Q: The target is a C2H2-type domain-containing protein from Thermoprotei.

Target sequence: MQEVPEGVTEALRYLVVKVLAGDVVILYALKEYLIDGESPSTLSHKYRIGKFKLRGYIQRVVEKAGNYRVAQAIVRTAFSSLAALTPIVVKVPGGYYCTVCGRILTMNPERHVRLEHKDLVDRVVADCVKLAKRSKS

Starting minibinder: MLEEFSSSERRAIGEFILDAADRGVSIAQVYSKLVIFYRPAGNEEVEEKIQKLFSEEFMKMVKEAGGNPIDVADKEELRKLGEELLQ

Modelled complex:
């Protein structure tokens, strides 16, 4: 079967939006949890993420993927592509700035990326889906 | 601002920045990678100095752009920053 489950696309979209919004820490924590086998306690300390918050991120990715093994496969195949993405939101004095829109944001950066840059998100997700199809083999 | 970094910090960060510029890595991605590298516990002071340095660098780019989008892929800004650190 070469079809990519809808959950793979949605899990990738979740991660793409976070990285484009400038929040790459969660990507690395998820990779180290799902792929490297590090404990949530170790990663919570290492990345200075509340333990409950980190478990919430793990839960959301696994739920979108459909199960743990699919979440592992997604991150294993897409991590290098996701890590190479250029964030479009940067931190400046006074807040978060969207480098594409040319303005300081008045809303959450992830929400901004999801709503105002849907075309970019869709393109990046599509590229990542192609990689996920190849990795299933 | 640069004087807040130790000599060893300036060398390590400046060399990383120049290598990234040579490889065409955007300034926004360089910032992300440096934050990740210094995120582990014990590096809080260095990470904070990096966040401040890049926040001010981004604001400078914003002001120069005059309300237009900024090009975070511009190698020249990244190279200048790396060279300043290595002075």
């Amino acid at each position: 079967m070469q079809e990519v489950p809808e959950g793979v696309t949605e899990a990738l979209r979740y991660l793409v939006v976070k990285v484009l919004a400038g929040d790459v820490v969660i990507l690395y924590a998820l990779k180290e949890y799902l792929i490297d086998g590090e404990s949530p306690s170790t990663l919570s300390h290492k990345y200075r993420i509340g333990k409950f918050k980190l478990r919430g991120y793990i839960q959301r990715v696994v739920e979108k993927a459909g199960n743990y093994r699919v979440a592992q496969a997604i991150v294993r195949t897409a991590f290098s592509s996701l890590a190479a993405l250029t964030p479009i939101v940067v931190k400046v004095p006074g807040g978060y700035y969207c480098t594409v829109c040319g303005r300081i944001l008045t809303m959450n950066p992830e929400r901004h990326v999801r709503l105002e840059h849907k075309d970019l998100v869709d393109r990046v997700v599509a590229d990542c889906v192609k990689l996920a199809k190849r990795s299933k083999s | 601002m640069l004087e807040e970094f130790s000599s060893s910090e300036r060398r390590a960060i400046g060399e990383f920045i120049l290598d990234a510029a040579d490889r065409g890595v955007s300034i926004a991605q360089v910032y992300s990678k440096l934050v990740i590298f210094y995120r582990p516990a014990g590096n809080e002071e260095v990470e904070e100095k990096i966040q401040k340095l890049f926040s001010e660098e981004f604001m400078k780019m914003v002001k120069e752009a005059g309300g237009n989008p900024i090009d975070v892929a511009d190698k020249e800004e990244l190279r200048k920053l790396g060279e300043e650190l290595l002075q």

A: Every structure and binding outcome here comes from computational models of the complex, not from measurement.

Q: What do Gln29Phe and Arg39Tyr, both in the binder's second helix, do?

A: They are predicted to destabilize the complex severely. Gln29 hydrogen-bonds to the backbone of target Ala83 and Ala84, and Arg39 to that of target Tyr47. Phenylalanine cannot donate such bonds, and tyrosine has a different reach. The mutant has no reliable placement on the target, and either substitution could be responsible.

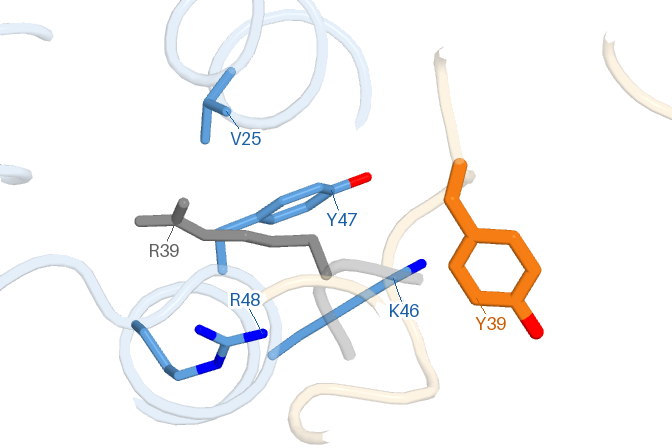
Arg39Tyr is overlaid on the earlier pose near target Val25, Lys46, Tyr47 and Arg48, with the old side chain gray, the new one orange and target residues blue. These views use one predicted model apiece and draw its polar contacts as dashes; the text follows the consensus of the predictions, so the two can differ.

Q: How does Pro69Ile, in a binder loop, fare?

A: It ranks worse. Pro69 rests against target Val100, whereas isoleucine only grazes target Thr99. Binder Gly67 gains a hydrogen bond to target Tyr97, but binder Ile70 and Val72 lose their hold on Tyr97 and Thr99. Proline's rigid ring probably keeps this loop in shape.

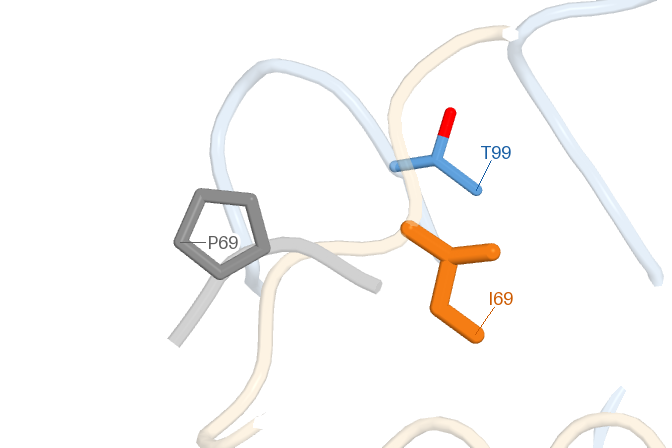
Pro69Ile is shown near target Thr99, with the old binder overlaid on the new pose.

Q: And Val62Ile, in the third helix?

A: Predicted binding is stronger, and this becomes the working design. Both side chains lie against target Tyr97, and isoleucine's extra carbon may fit the aromatic ring more snugly. The gain comes even though binder Ile70 loses its backbone hydrogen bond with target Thr99.

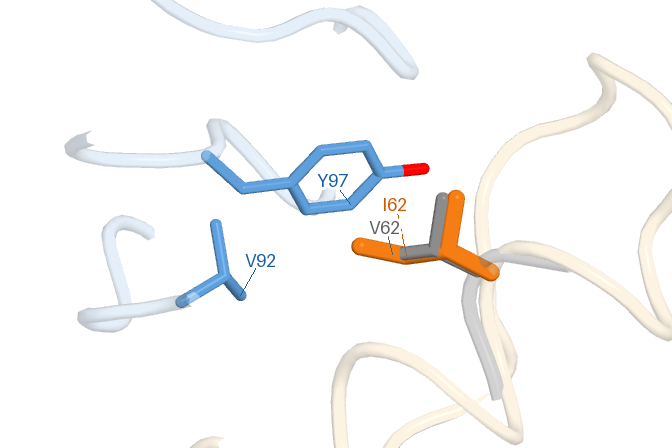
Val62Ile is shown beside target Val92 and Tyr97.

Q: What about Glu15Asp with Ala28Ser?

A: The pair is predicted to be beneficial, and both are carried forward. Binder position 15, in the first helix, has no lasting target contact either way. In the second helix, Ala28 only brushes the target, while serine settles against target Pro87 and hydrogen-bonds to its backbone, although binder Ser55 loses touch with target Val92. The added hydroxyl is a plausible explanation, but it is not tested alone.

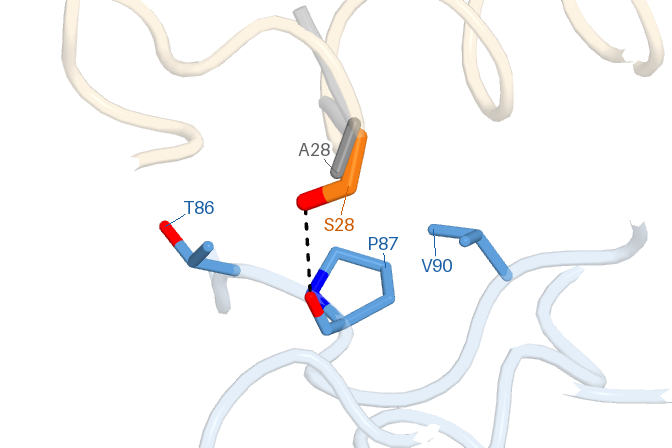
Ala28Ser is shown with target Thr86, Pro87 and Val90.

Q: What happens with Arg39Met and Glu44Tyr?

A: This mutant ranks far worse, with no dependable pose. Methionine cannot reproduce Arg39's hydrogen bond to the backbone of target Tyr47, and tyrosine removes the charge with which Glu44, in the third helix, pairs with target Arg48. Either loss could matter.

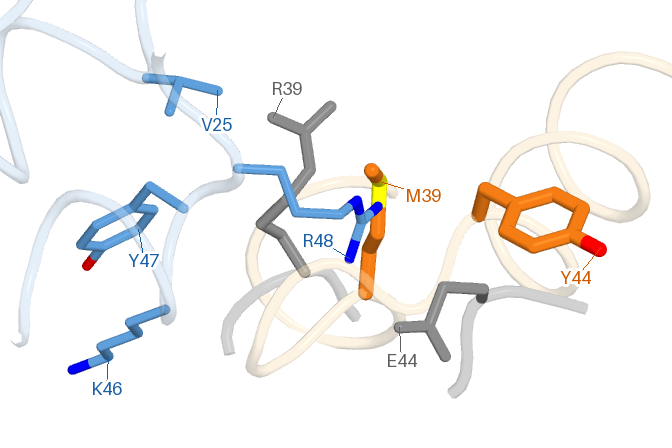
Arg39Met and Glu44Tyr are overlaid on the earlier pose near target Val25, Lys46, Tyr47 and Arg48.

Q: And Arg39Ile together with Ile70Thr?

A: Predicted binding is much weaker, and the binding geometry is uncertain. Isoleucine cannot supply Arg39's side-chain hydrogen bond, while threonine offers less nonpolar surface where Ile70 meets target Tyr97 and Thr99. All the Arg39 replacements fare badly, suggesting that arginine is valuable despite the like charge of target Arg48, but each comes with another substitution.

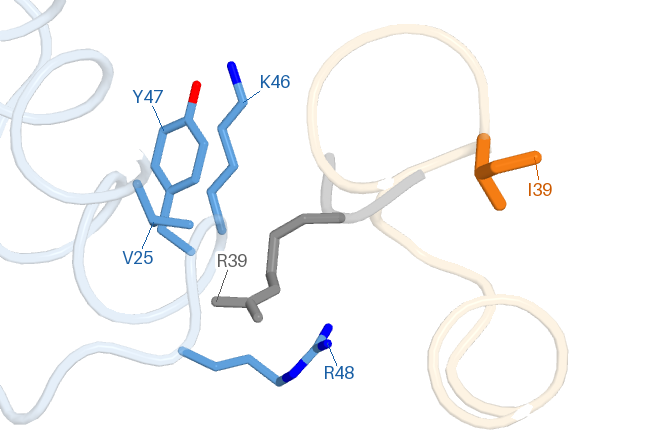
Arg39Ile is overlaid on the earlier pose near target Val25, Lys46, Tyr47 and Arg48.

Q: What does Ser32Asn do in the second helix?

A: On its own it is predicted to be strongly deleterious. Ser32 sits against target Val24, and the mutant yields no trustworthy pose. There is probably too little room for a larger polar group beside that nonpolar side chain.

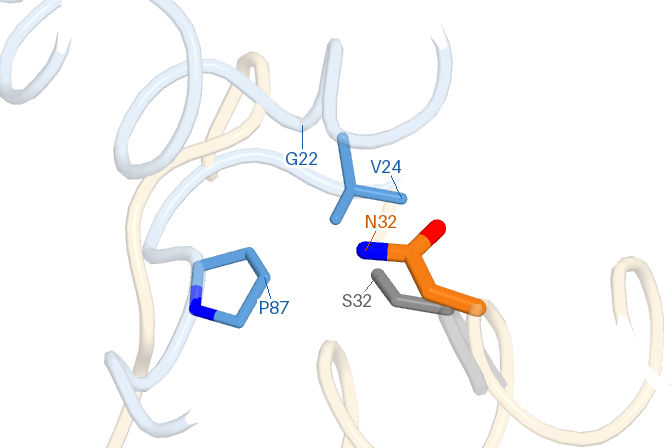
Ser32Asn is overlaid on the earlier pose near target Gly22, Val24 and Pro87.

Q: How about Glu64Lys, in the third helix?

A: It is predicted to be neutral, so the working design stands. Neither side chain keeps contact with the target, which probably explains why reversing the charge is tolerated. Binder Tyr38 and Arg39 gain hydrogen bonds to target Arg48 without evident benefit.

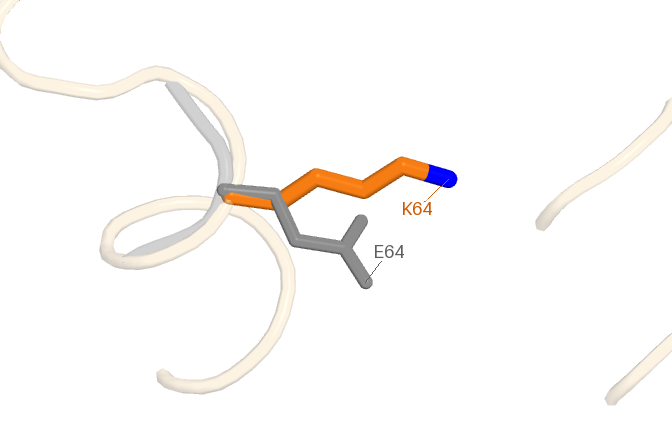
Glu64Lys is shown with no target residue close enough to draw.

Q: What comes of Ile36Val with Glu47Asn?

A: Together they are predicted to destabilize the complex. In the second helix, valine keeps isoleucine's contacts with target Val24, Val25 and Tyr28. In the third, Glu47's salt bridge to target Arg48 gives way to a glancing touch from uncharged asparagine. That loss is the likelier cause, though contacts around binder Pro69 and Ile70 also shift.

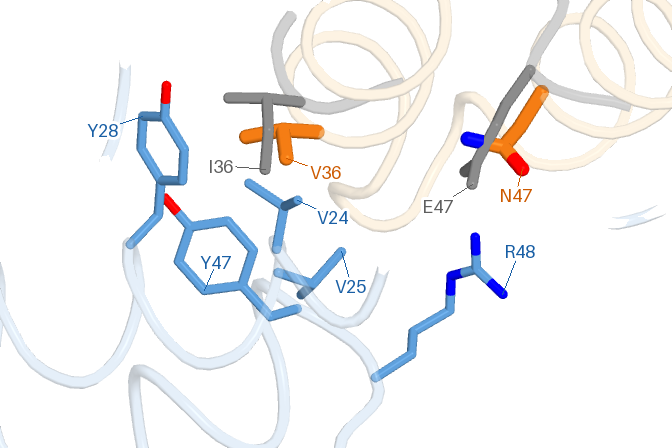
Ile36Val and Glu47Asn are shown with target Val24, Val25, Tyr28, Tyr47 and Arg48.

Q: And Ser28Ile with Val72Leu?

A: The ranking is far worse, and no convincing pose emerges. Isoleucine removes the hydroxyl that bonds to the backbone of target Pro87 and adds bulk there. Leucine enlarges a loop residue that lies against target Thr99. Crowding at either site is possible.

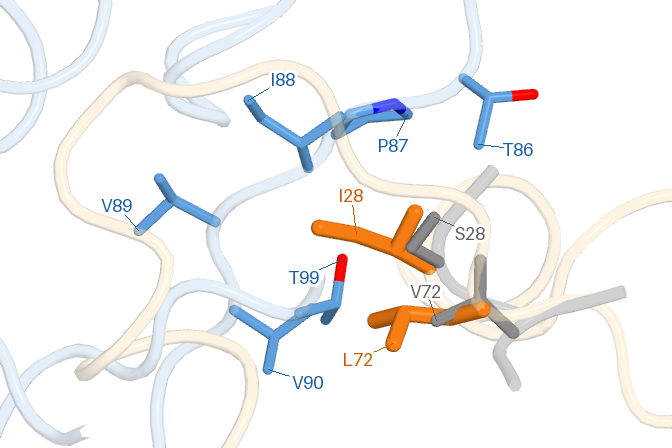
Ser28Ile and Val72Leu are overlaid on the earlier pose near target Thr86, Pro87, Val90 and Thr99.

Q: What about Ile36Val with Pro40Ala?

A: This mutant is predicted to stabilize the complex and becomes the working design. Val36 again covers target Val24, Val25 and Tyr28. Ala40 keeps proline's contact with target Tyr47 but not with target Lys46. Elsewhere, binder Ser26 nestles against target Thr86, and binder Ile70 trades a backbone hydrogen bond with target Tyr97 for one with Thr99. Alanine may relieve proline's strain on the second helix, though neither substitution is isolated.

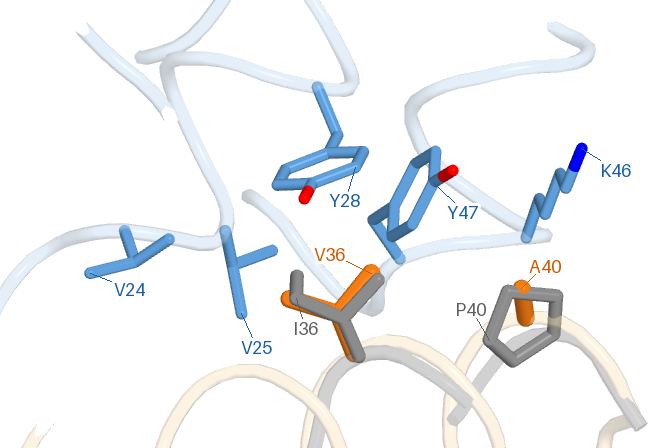
Ile36Val and Pro40Ala are shown with target Val24, Val25, Tyr28, Lys46 and Tyr47.

Q: How do Ser32Gly and Glu44Arg fare?

A: Predicted binding is essentially unchanged, and neither is kept. Glycine retains only faint contact with target Val24, so shrinking this position seems easier than enlarging it. Arg44 still lies against target Arg48 despite their like charges, suggesting that binder position 44 need not be acidic.

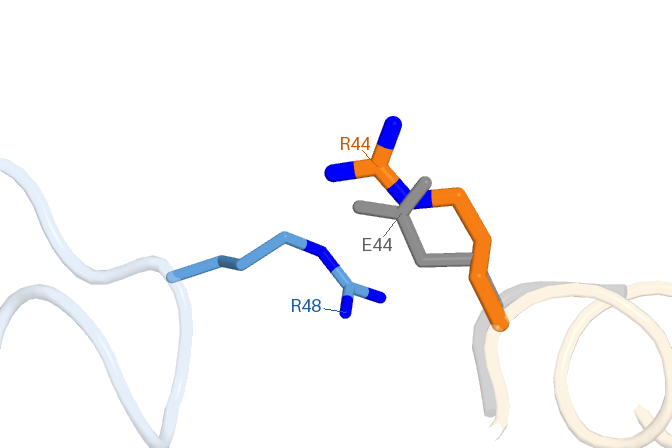
Glu44Arg is shown beside target Arg48.

Q: And Val35Tyr with Asn68Asp?

A: They rank about level with the working design, which stays. Tyrosine, in the second helix, makes fuller contact with target Val25 than valine does, while loop position 68 remains marginal beside target Tyr97. Binder Gln51 also reaches target Lys91, so added contact alone does not ensure stronger predicted binding.

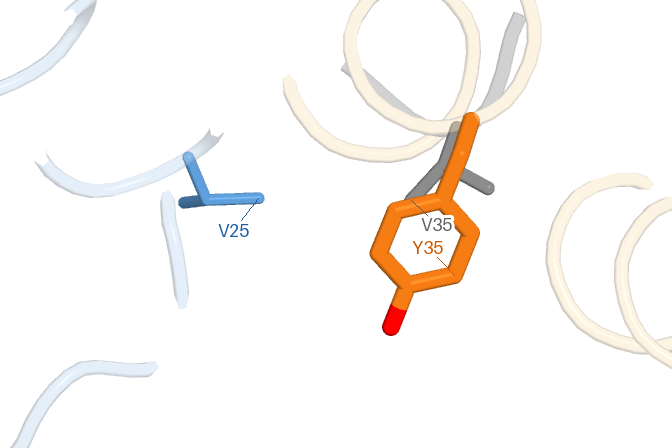
Val35Tyr is shown beside target Val25.

Q: What do Ser28Arg and Val36Gly do?

A: They are predicted to be highly deleterious. Arginine keeps the bond to target Pro87 and adds one to target Thr99, but binder Ser26 and Gln29 lose their bonds to target Thr86 and Ala83. Glycine gives up nearly all contact with target Val24, Val25 and Tyr28. An uncovered hydrophobic patch, a looser helix or displacement by arginine could each contribute.

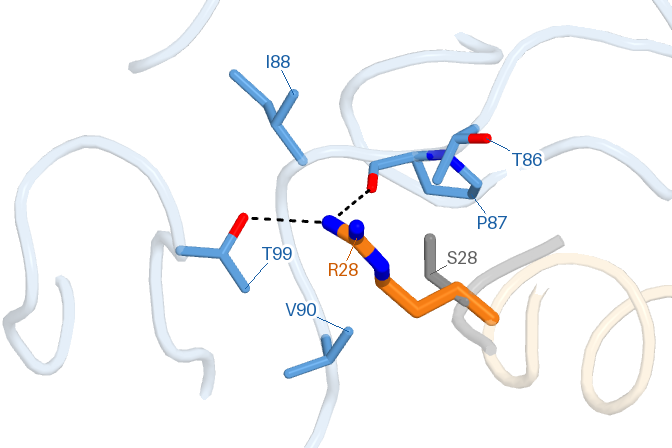
Ser28Arg is shown with target Thr86, Pro87, Val90 and Thr99.

Q: What about Phe58Arg, in the third helix?

A: Predicted binding is far weaker, with no credible docked arrangement. Phe58 presses on Val90 in a target strand. Arginine probably fails because it puts a charge where a nonpolar ring fits.

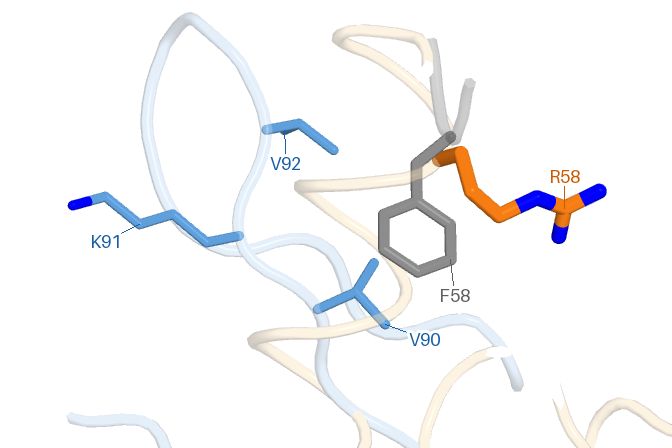
Phe58Arg is overlaid on the earlier pose near target Val90, Lys91 and Val92.

Q: And Glu47Tyr with Pro69Ile?

A: This combination ranks much worse. Tyrosine loses the salt bridge to target Arg48 and finds no stable replacement contact, while isoleucine leaves target Val100 for Thr99. Binder Ser26, Ser28 and Arg39 also lose some packing. Pro69Ile is unfavorable alone, and the missing salt bridge may compound it.

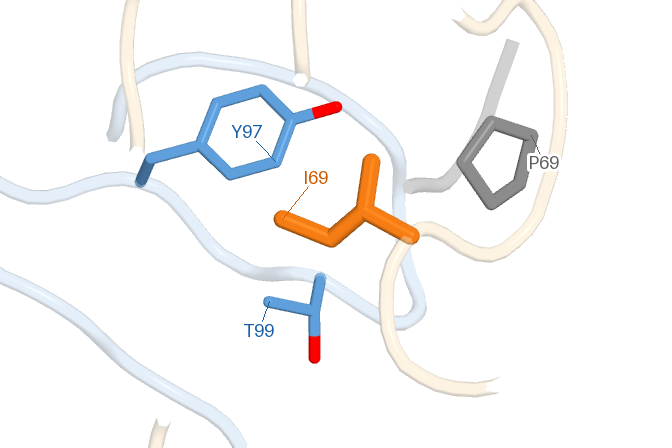
Pro69Ile is shown near target Tyr97 and Thr99, with the old binder overlaid on the new pose.

Q: Which design is best overall?

A: The one carrying Glu15Asp, Ala28Ser, Ile36Val, Pro40Ala and Val62Ile. It ranks far better than the start, and its interface is predicted with confidence.

Final sequence: MLEEFSSSERRAIGDFILDAADRGVSISQVYSKLVVFYRAAGNEEVEEKIQKLFSEEFMKMIKEAGGNPIDVADKEELRKLGEELLQ

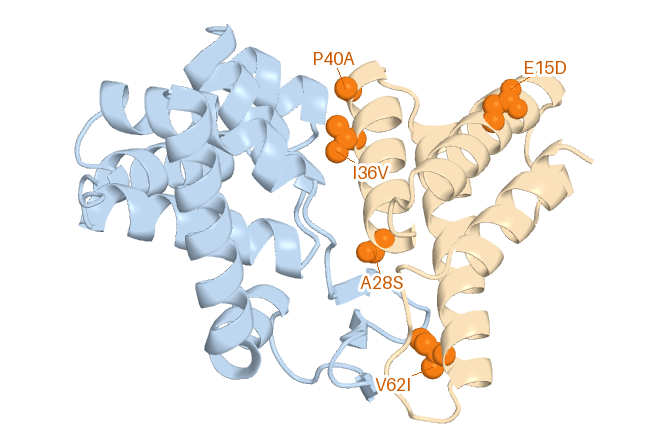
The whole final complex shows the target in pale blue, the binder in pale orange and side chains differing from the start as orange spheres.

Q: What does this target want from a binder?

A: The predictions favor nonpolar cover for its hydrophobic patches: binder Val36 on target Val24, Val25 and Tyr28, binder Phe58 on target Val90, and binder Ile62 on target Tyr97. Binder Pro69 appears to position the loop so that Ile70 and Val72 meet target Thr99.

Among polar contacts, they favor binder Ser28, Gln29 and Arg39 bonding to the backbone of target Pro87, Ala83 and Tyr47, respectively, and binder Glu47 pairing with target Arg48. Much of that evidence comes from paired substitutions, as does the support for Ala40.

Binder position 32 should stay small, while 44 and 64 appear tolerant of charge reversal. The clearest things to avoid are a larger side chain at 32, a positive charge at 58 and loss of proline at 69. Bulk at 28, glycine at 36 and replacing Arg39 or Glu47 also appear only in mutants with weaker predicted binding.